# Minibinder variants against 7,8-dihydroneopterin aldolase

A tryptophan on a loop, just ahead of a short, highly charged helix, marked this site on 7,8-dihydroneopterin aldolase, a folate biosynthesis enzyme, here from Bacillota. Neighboring strands and a glycine-rich loop completed the surface, which a 63-residue minibinder faced mainly through its first two helices. All structures and outcomes were in silico predictions, with binding judged from a model's scoring of the interface rather than measured.

Target sequence: MQVKVMEPLDKVLLYGLRFYGYHGVWPEEKKLGQWFEVDLEMWGDFTQASKTDNLEDALDYSIVYQLVKTVIEGPSVNLLEKLASQIAGALLEIDSIQKVQVRVKKPGAPLGGPMGYAGIEIVRSKNYG

Starting binder: MTEEEKAARAQQRANAALNYLIQKRDKGEGSATDETLDKVVEMLKNAPPDMTPEEMLALVKAL

The two are predicted to dock like this:
């Protein structure tokens, strides 16, 4: 039996979204909070927007921004894996999004030496894999 | 200062304190006690709106 779902080719990029949250396993993280940076790639069928040049046919970046903001500023979780999963789940509820890549970074994560970021990158789709 | 600038500065102060306390843990100096964390939270709540993150860090280091 062939897989019937064709992967969408087009994606929308939103990079560098920064929000303040209280996620982490350490009491210091839970009490004091820190910046989290989110990069998104969102696959879907954007042919209608391409044909009509109508804003109403496009993915609404402001809705995406607010969904990520709500998750990051919401209840604390322990792991970046959980946080990224929550973001992906919220985004996949948007009808026009078929697949997402979510990258969540802790820019100042202390890991015993100099480094730029620690982070997680996950991929999720509406169709079961 | 606008309310947005005050909020951003407050977040910068908290982040500076966090990074310092986590770095101490990574260097083997142990986790901050609940008492120390409560003091830091109170200092952040009472900080003047225009206090820089560097000024807050200096106060936290003095604990």
């Amino acid at each position: 039996m062939q897989v019937k779902v064709m992967e969408p080719l087009d994606k929308v990029l939103l990079y560098g979204l920064r929000f303040y949250g209280y996620h982490g396993v350490w009491p210091e993280e839970k009490k004091l909070g820190q910046w989290f940076e989110v990069d998104l790639e969102m696959w879907g069928d954007f042919t209608q927007a391409s044909k009509t040049d109508n804003l109403e046919d496009a993915l609404d970046y402001s809705i995406v921004y607010q969904l990520v903001k709500t998750v990051i500023e919401g209840p604390s979780v322990n792991l970046l894996e959980k946080l990224a999963s929550q973001i992906a789940g919220a985004l996949l509820e948007i009808d026009s999004i078929q697949k997402v890549q979510v990258r969540v970074k802790k820019p100042g994560a202390p890991l015993g030496g100099p480094m730029g970021y620690a982070g997680i990158e996950i991929v999720r789709s509406k169709n079961y894999g | 200062m606008t309310e947005e600038e005050k909020a951003a500065r407050a977040q910068q102060r908290a982040n500076a304190a966090l990074n310092y306390l986590i770095q101490k843990r990574d260097k083997g100096e142990g986790s901050a006690t609940d008492e120390t964390l409560d003091k830091v939270v109170e200092m952040l709540k009472n900080a003047p709106p225009d206090m820089t993150p560097e000024e807050m860090l200096a106060l936290v280091k003095a604990l």

Each variant was built on the current lead and compared with it.

## 1. Q11E

Q11E, in helix 1, gave a large predicted gain. The glutamine had rested against target Y20 and W35; glutamate kept W35 and formed a salt bridge with target R18. Binder I22 and V41 also picked up target E29 and L32, respectively. Pairing an acid with the arginine probably drove the gain, and Q11E was carried forward.

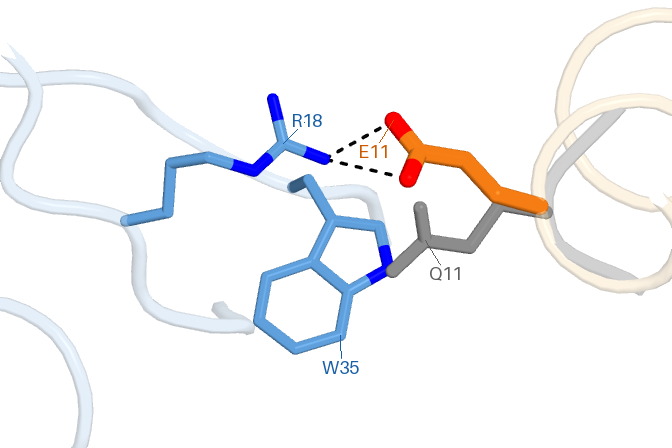
Q11E beside target R18 and W35, with the old binder laid onto the new pose, the old side chain gray, the new one orange and target residues blue. These views use one predicted model apiece and draw its polar contacts as dashes; the discussion ignores those that don't recur across predictions.

## 2. L18R

L18R, in helix 1, was predicted to bind far worse and was dropped. The leucine had nestled among target E28, E29, L32 and Q34, whereas the arginine variant could not be placed reliably. Despite the nearby acids, this spot seemed to suit a compact nonpolar side chain.

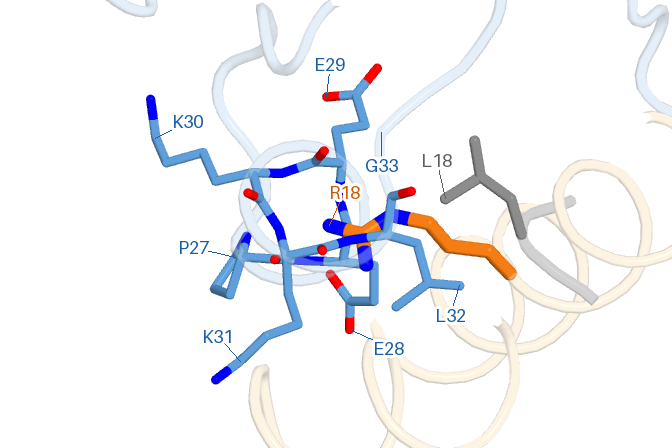
L18R laid onto the earlier pose, with target residues P27 through G33.

## 3. L37F

Predicted affinity was much lower with L37F, in helix 2. Leucine had touched target P27, E28, K31 and L32; phenylalanine lost P27. Neighboring contacts shifted too, with binder L21 leaving target E28 and binder V41 leaving target L32. The larger ring probably disturbed a close fit, and leucine stayed.

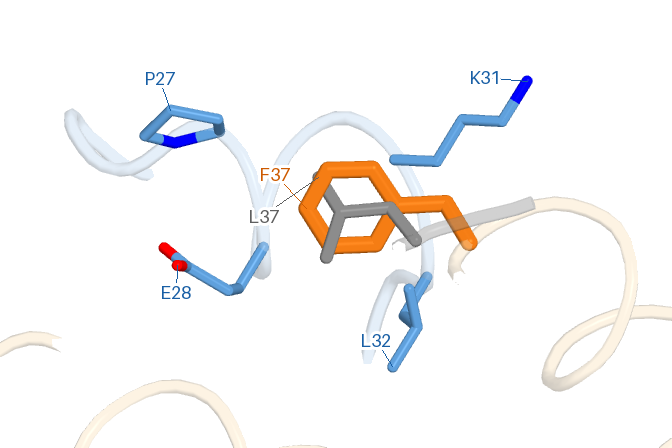
L37F with target P27, E28, K31 and L32.

## 4. L21N/S31Y

The pair L21N/S31Y was inferior by the score and was set aside. In helix 1, L21 had leaned on target E28, which asparagine only grazed. Binder loop position 31 hardly reached E28 as either serine or tyrosine. Binder R25 and V41 lost target P27 and L32, respectively. Thinner packing was a plausible cause, but neither substitution was isolated.

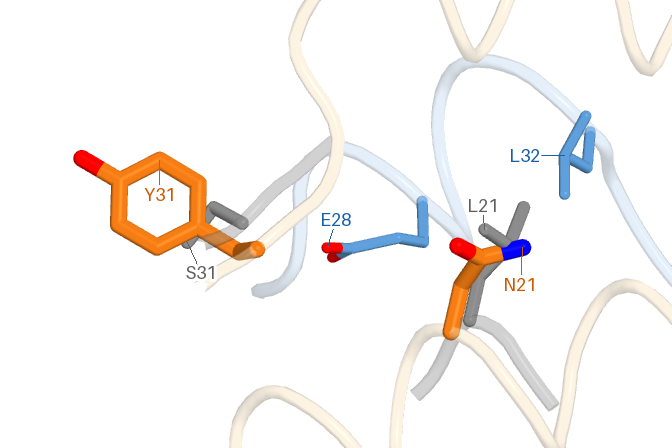
L21N/S31Y near target E28 and L32.

## 5. N15I

N15I, in helix 1, brought a predicted loss, so asparagine remained. It had sat against target G108, while isoleucine merely brushed P107 and G108. A side chain branched close to its backbone may have fitted this loop less well.

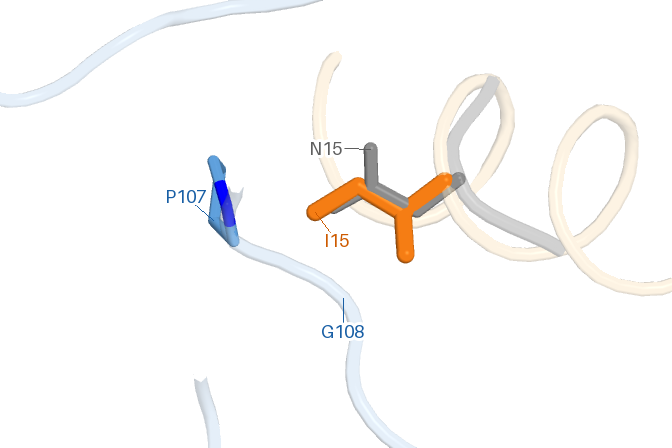
N15I beside target P107 and G108.

## 6. R25L

R25L, in helix 1, was predicted to destabilize the complex greatly. Arginine had lain against target W26 and P27 and formed a salt bridge with E28. Leucine touched W26 and E28 but had no charge to offer. Nonpolar contact apparently could not replace the arginine's reach and ion pair, and R25 was retained.

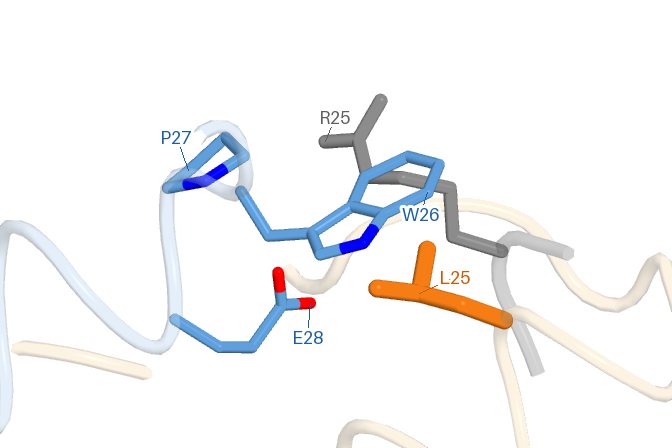
R25L with target W26, P27 and E28.

## 7. D38S

A large predicted loss followed D38S, in helix 2. Aspartate had made a salt bridge with target K31; with the short, neutral serine, the binder's placement became uncertain. The charge pair likely helped anchor this helix, and the current lead stood.

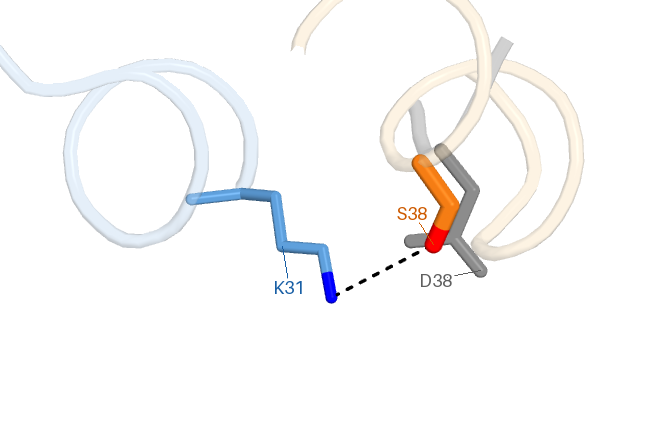
D38S near target K31.

## 8. A14N

A14N, in helix 1, was predicted to bind better and joined Q11E in the current lead. Alanine had made no consistent target contact, while asparagine hydrogen bonded to target Y20 and the backbone of G33. Target L32 also gained binder L44 as a partner and lost binder L37. The small amide seemed well sized to reach both polar groups.

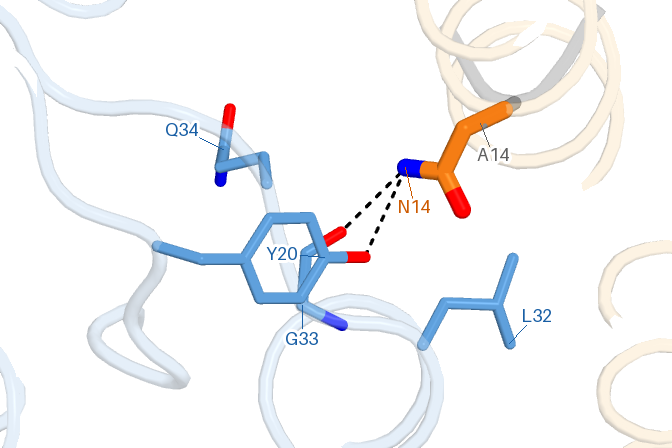
A14N with target Y20, L32, G33 and Q34.

## 9. N14Y

At the same position, N14Y was far inferior by the score. Tyrosine lay against target Y20 but gave up the hydrogen bonds to Y20 and the G33 backbone. Aromatic bulk appeared a poor exchange for those directed interactions, so N14 stayed.

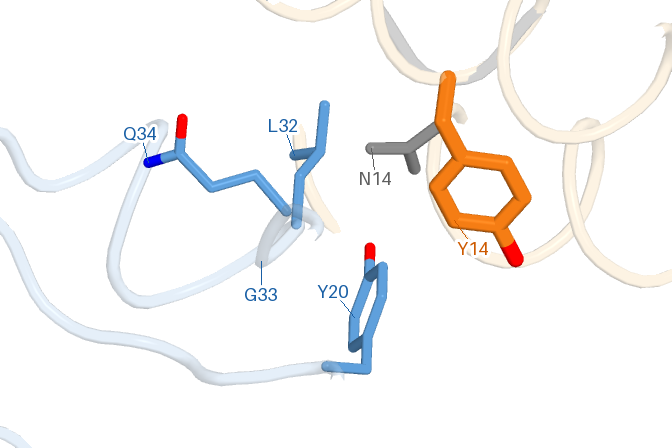
N14Y beside target Y20, L32, G33 and Q34.

## 10. L21A/D38L

L21A/D38L, spanning both interface helices, lowered predicted affinity sharply and was discarded. It removed the leucine resting on target E28 and the acid paired with target K31, and no dependable binding arrangement emerged. Losing the acid might have sufficed, given D38S, but the share due to L21A was unknown.

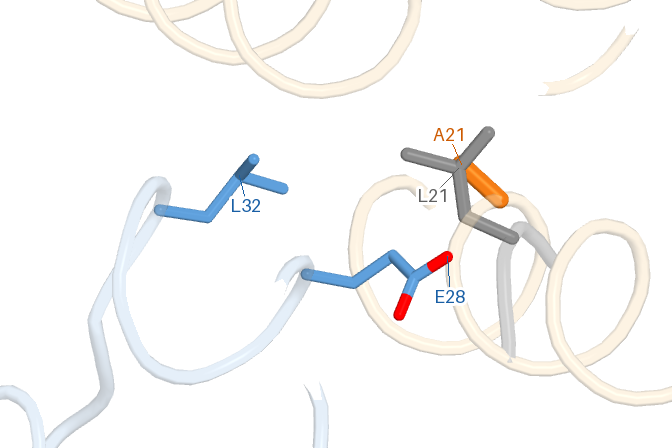
L21A near target E28 and L32, with the variant laid onto the earlier pose.

## 11. D34S

D34S, in helix 2, left predicted affinity essentially unchanged and was not adopted. The aspartate had formed a salt bridge with target K31, which serine scarcely reached. Binder D38 may have been partner enough for that lysine: two modelled salt bridges to one residue need not matter equally.

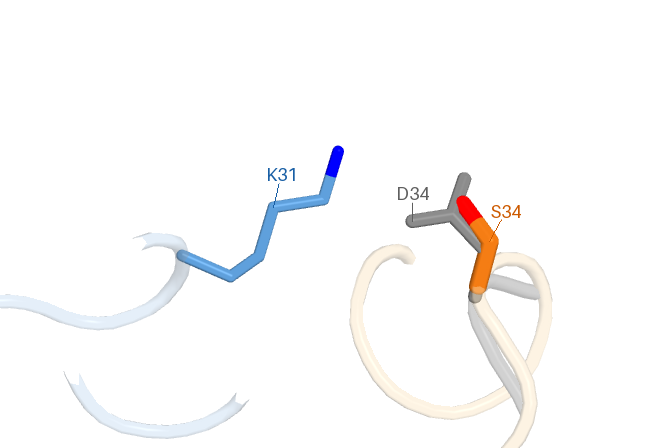
D34S beside target K31.

## 12. E11H/L21H

With E11H/L21H, both in helix 1, the design was predicted to bind much worse and was not kept. E11 had engaged target R18 and W35, and L21 had met target E28; the double histidine variant had no trustworthy pose. Histidine could not supply the negative charge for R18, a likely cost, though the two effects were not separated.

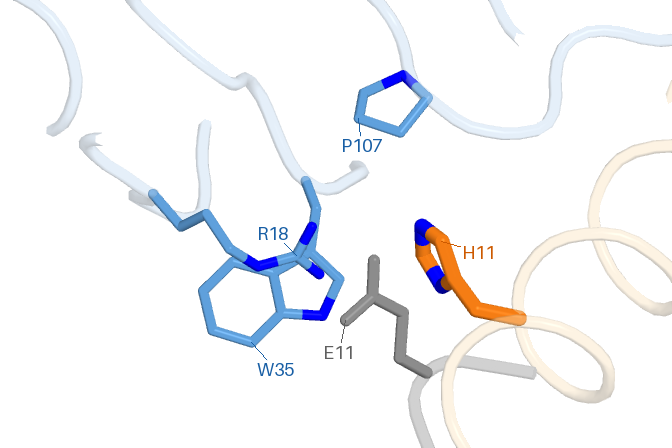
E11H with target R18, W35 and P107.

## 13. N14Q/L21V

N14Q/L21V, again in helix 1, produced a large predicted loss, leaving the current lead in place. Glutamine kept the hydrogen bonds to target Y20 and G33 and added one to the L32 backbone, while valine still touched target E28. Binder L37 traded target P27 for L32, and binder L44 lost L32. These modest shifts did not explain so large a drop or single out either substitution.

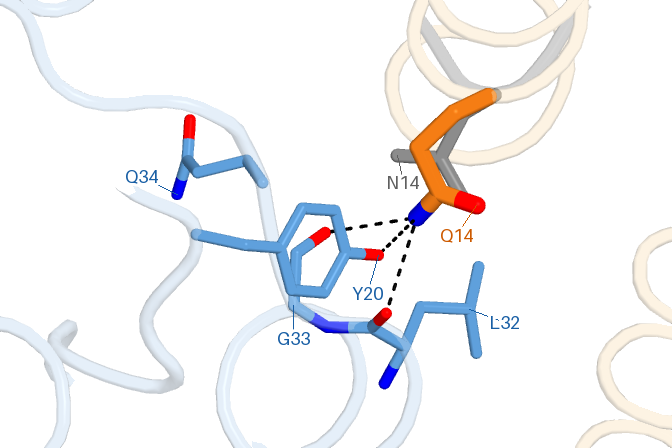
N14Q near target Y20, L32, G33 and Q34.

## 14. V40M

By the score, V40M in helix 2 was far inferior. Valine had pressed against target L32, but methionine, although longer, held no lasting contact with the target. The compact, branched valine probably fitted the space better and was retained.

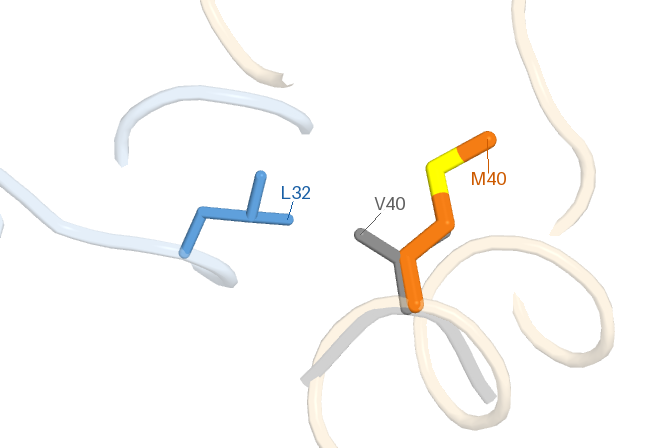
V40M beside target L32.

## 15. L21R/L37I

L21R/L37I was predicted to destabilize the complex severely and was dropped. Both leucines, one on each interface helix, had met target E28, with L37 also reaching P27 and K31. The variant's position on the target was unresolved. Added charge or altered branching could have spoiled this packing, alone or together.

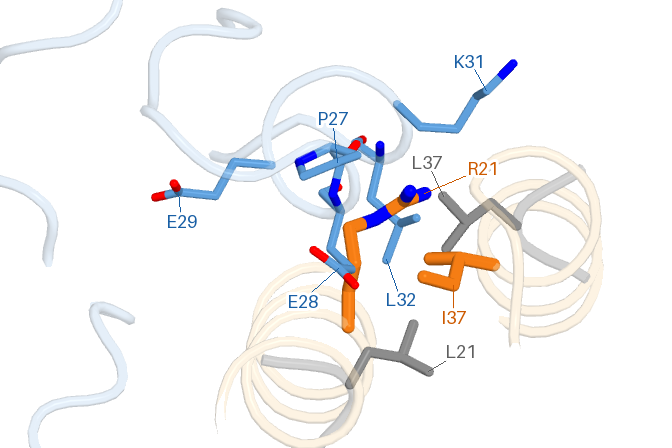
L21R/L37I laid onto the earlier pose, with target P27, E28, E29, K31 and L32.

## 16. N15Q/V41N

Predicted affinity was far lower for N15Q/V41N, which was not carried forward. In helix 1, N15 by then only grazed target G108, and glutamine was similarly marginal at Q34 and P107. In helix 2, V41 had covered target K31 and L32; asparagine kept only L32, which binder L44 lost. A polar amide may have suited that patch poorly, but N15Q could also have contributed.

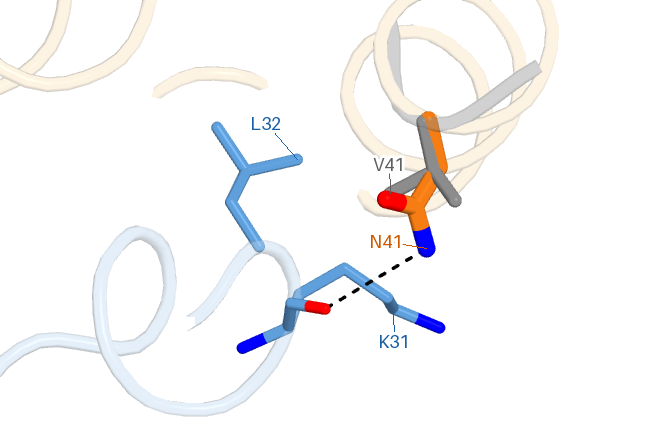
V41N with target K31 and L32.

## 17. N19D/I22V

N19D/I22V, in helix 1, gave a predicted gain and became the current lead. N19 had hydrogen bonded to the backbone of target G108; aspartate instead bonded to the L111 and G112 backbone, still resting on P110. I22 had touched target W26 and E29, while valine touched W26, E28 and P110.

Binder N15 and L18 also gained packing against target G108 and P110, respectively, and binder Q23 hydrogen bonded to the P110 backbone. A carboxylate suits backbone NH groups, and the smaller valine may have let the helix settle nearer the loop, but neither substitution was tested alone.

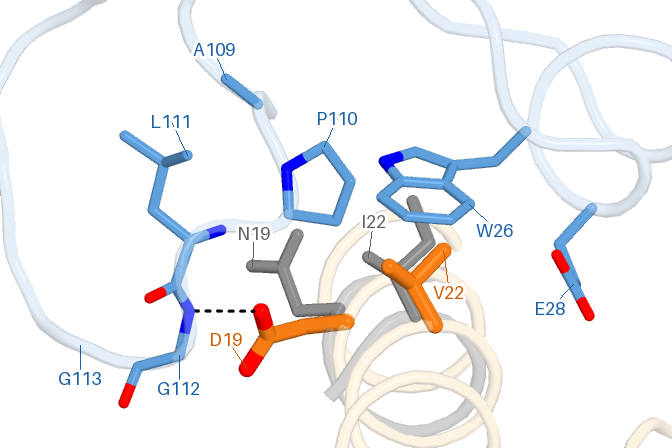
N19D/I22V with target W26, E28 and the loop from A109 to G113.

## The resulting design

The best design overall carried Q11E/A14N/N19D/I22V. It was predicted to bind far better than the start, with a confidently modelled interface.

Final binder: MTEEEKAARAEQRNNAALDYLVQKRDKGEGSATDETLDKVVEMLKNAPPDMTPEEMLALVKAL

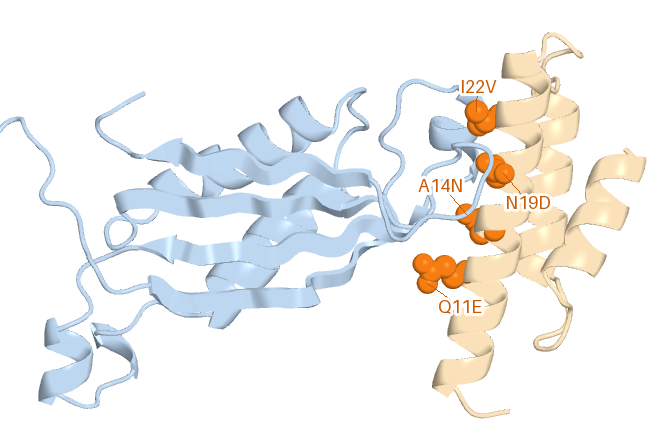
The whole final complex, with the target pale blue, the binder pale orange and side chains differing from the start as orange spheres.

## What this target wants from a binder

Along binder helix 1, the predictions favored an acid at position 11 for target R18, a short amide at 14 for target Y20 and G33, and arginine at 25 for target W26 and E28. Aspartate at 19 and valine at 22 were favored as a pair beside the target's P110 loop, and asparagine was preferred to isoleucine at 15. On helix 2, the acid at 38 mattered for meeting target K31, whereas the one at 34 was dispensable.

Against the target's charged helix and its L32, the predictions favored aliphatic side chains: binder L18, L37 and V40, supported by L21, V41 and L44. Evidence for the supporting three was weaker, since L21 and V41 changed only in pairs and L44 was never varied.

The predictions argued against removing the charges at binder positions 11, 25 and 38, placing arginine at 18, or adding bulk with an aromatic ring at 14 or 37 or methionine at 40.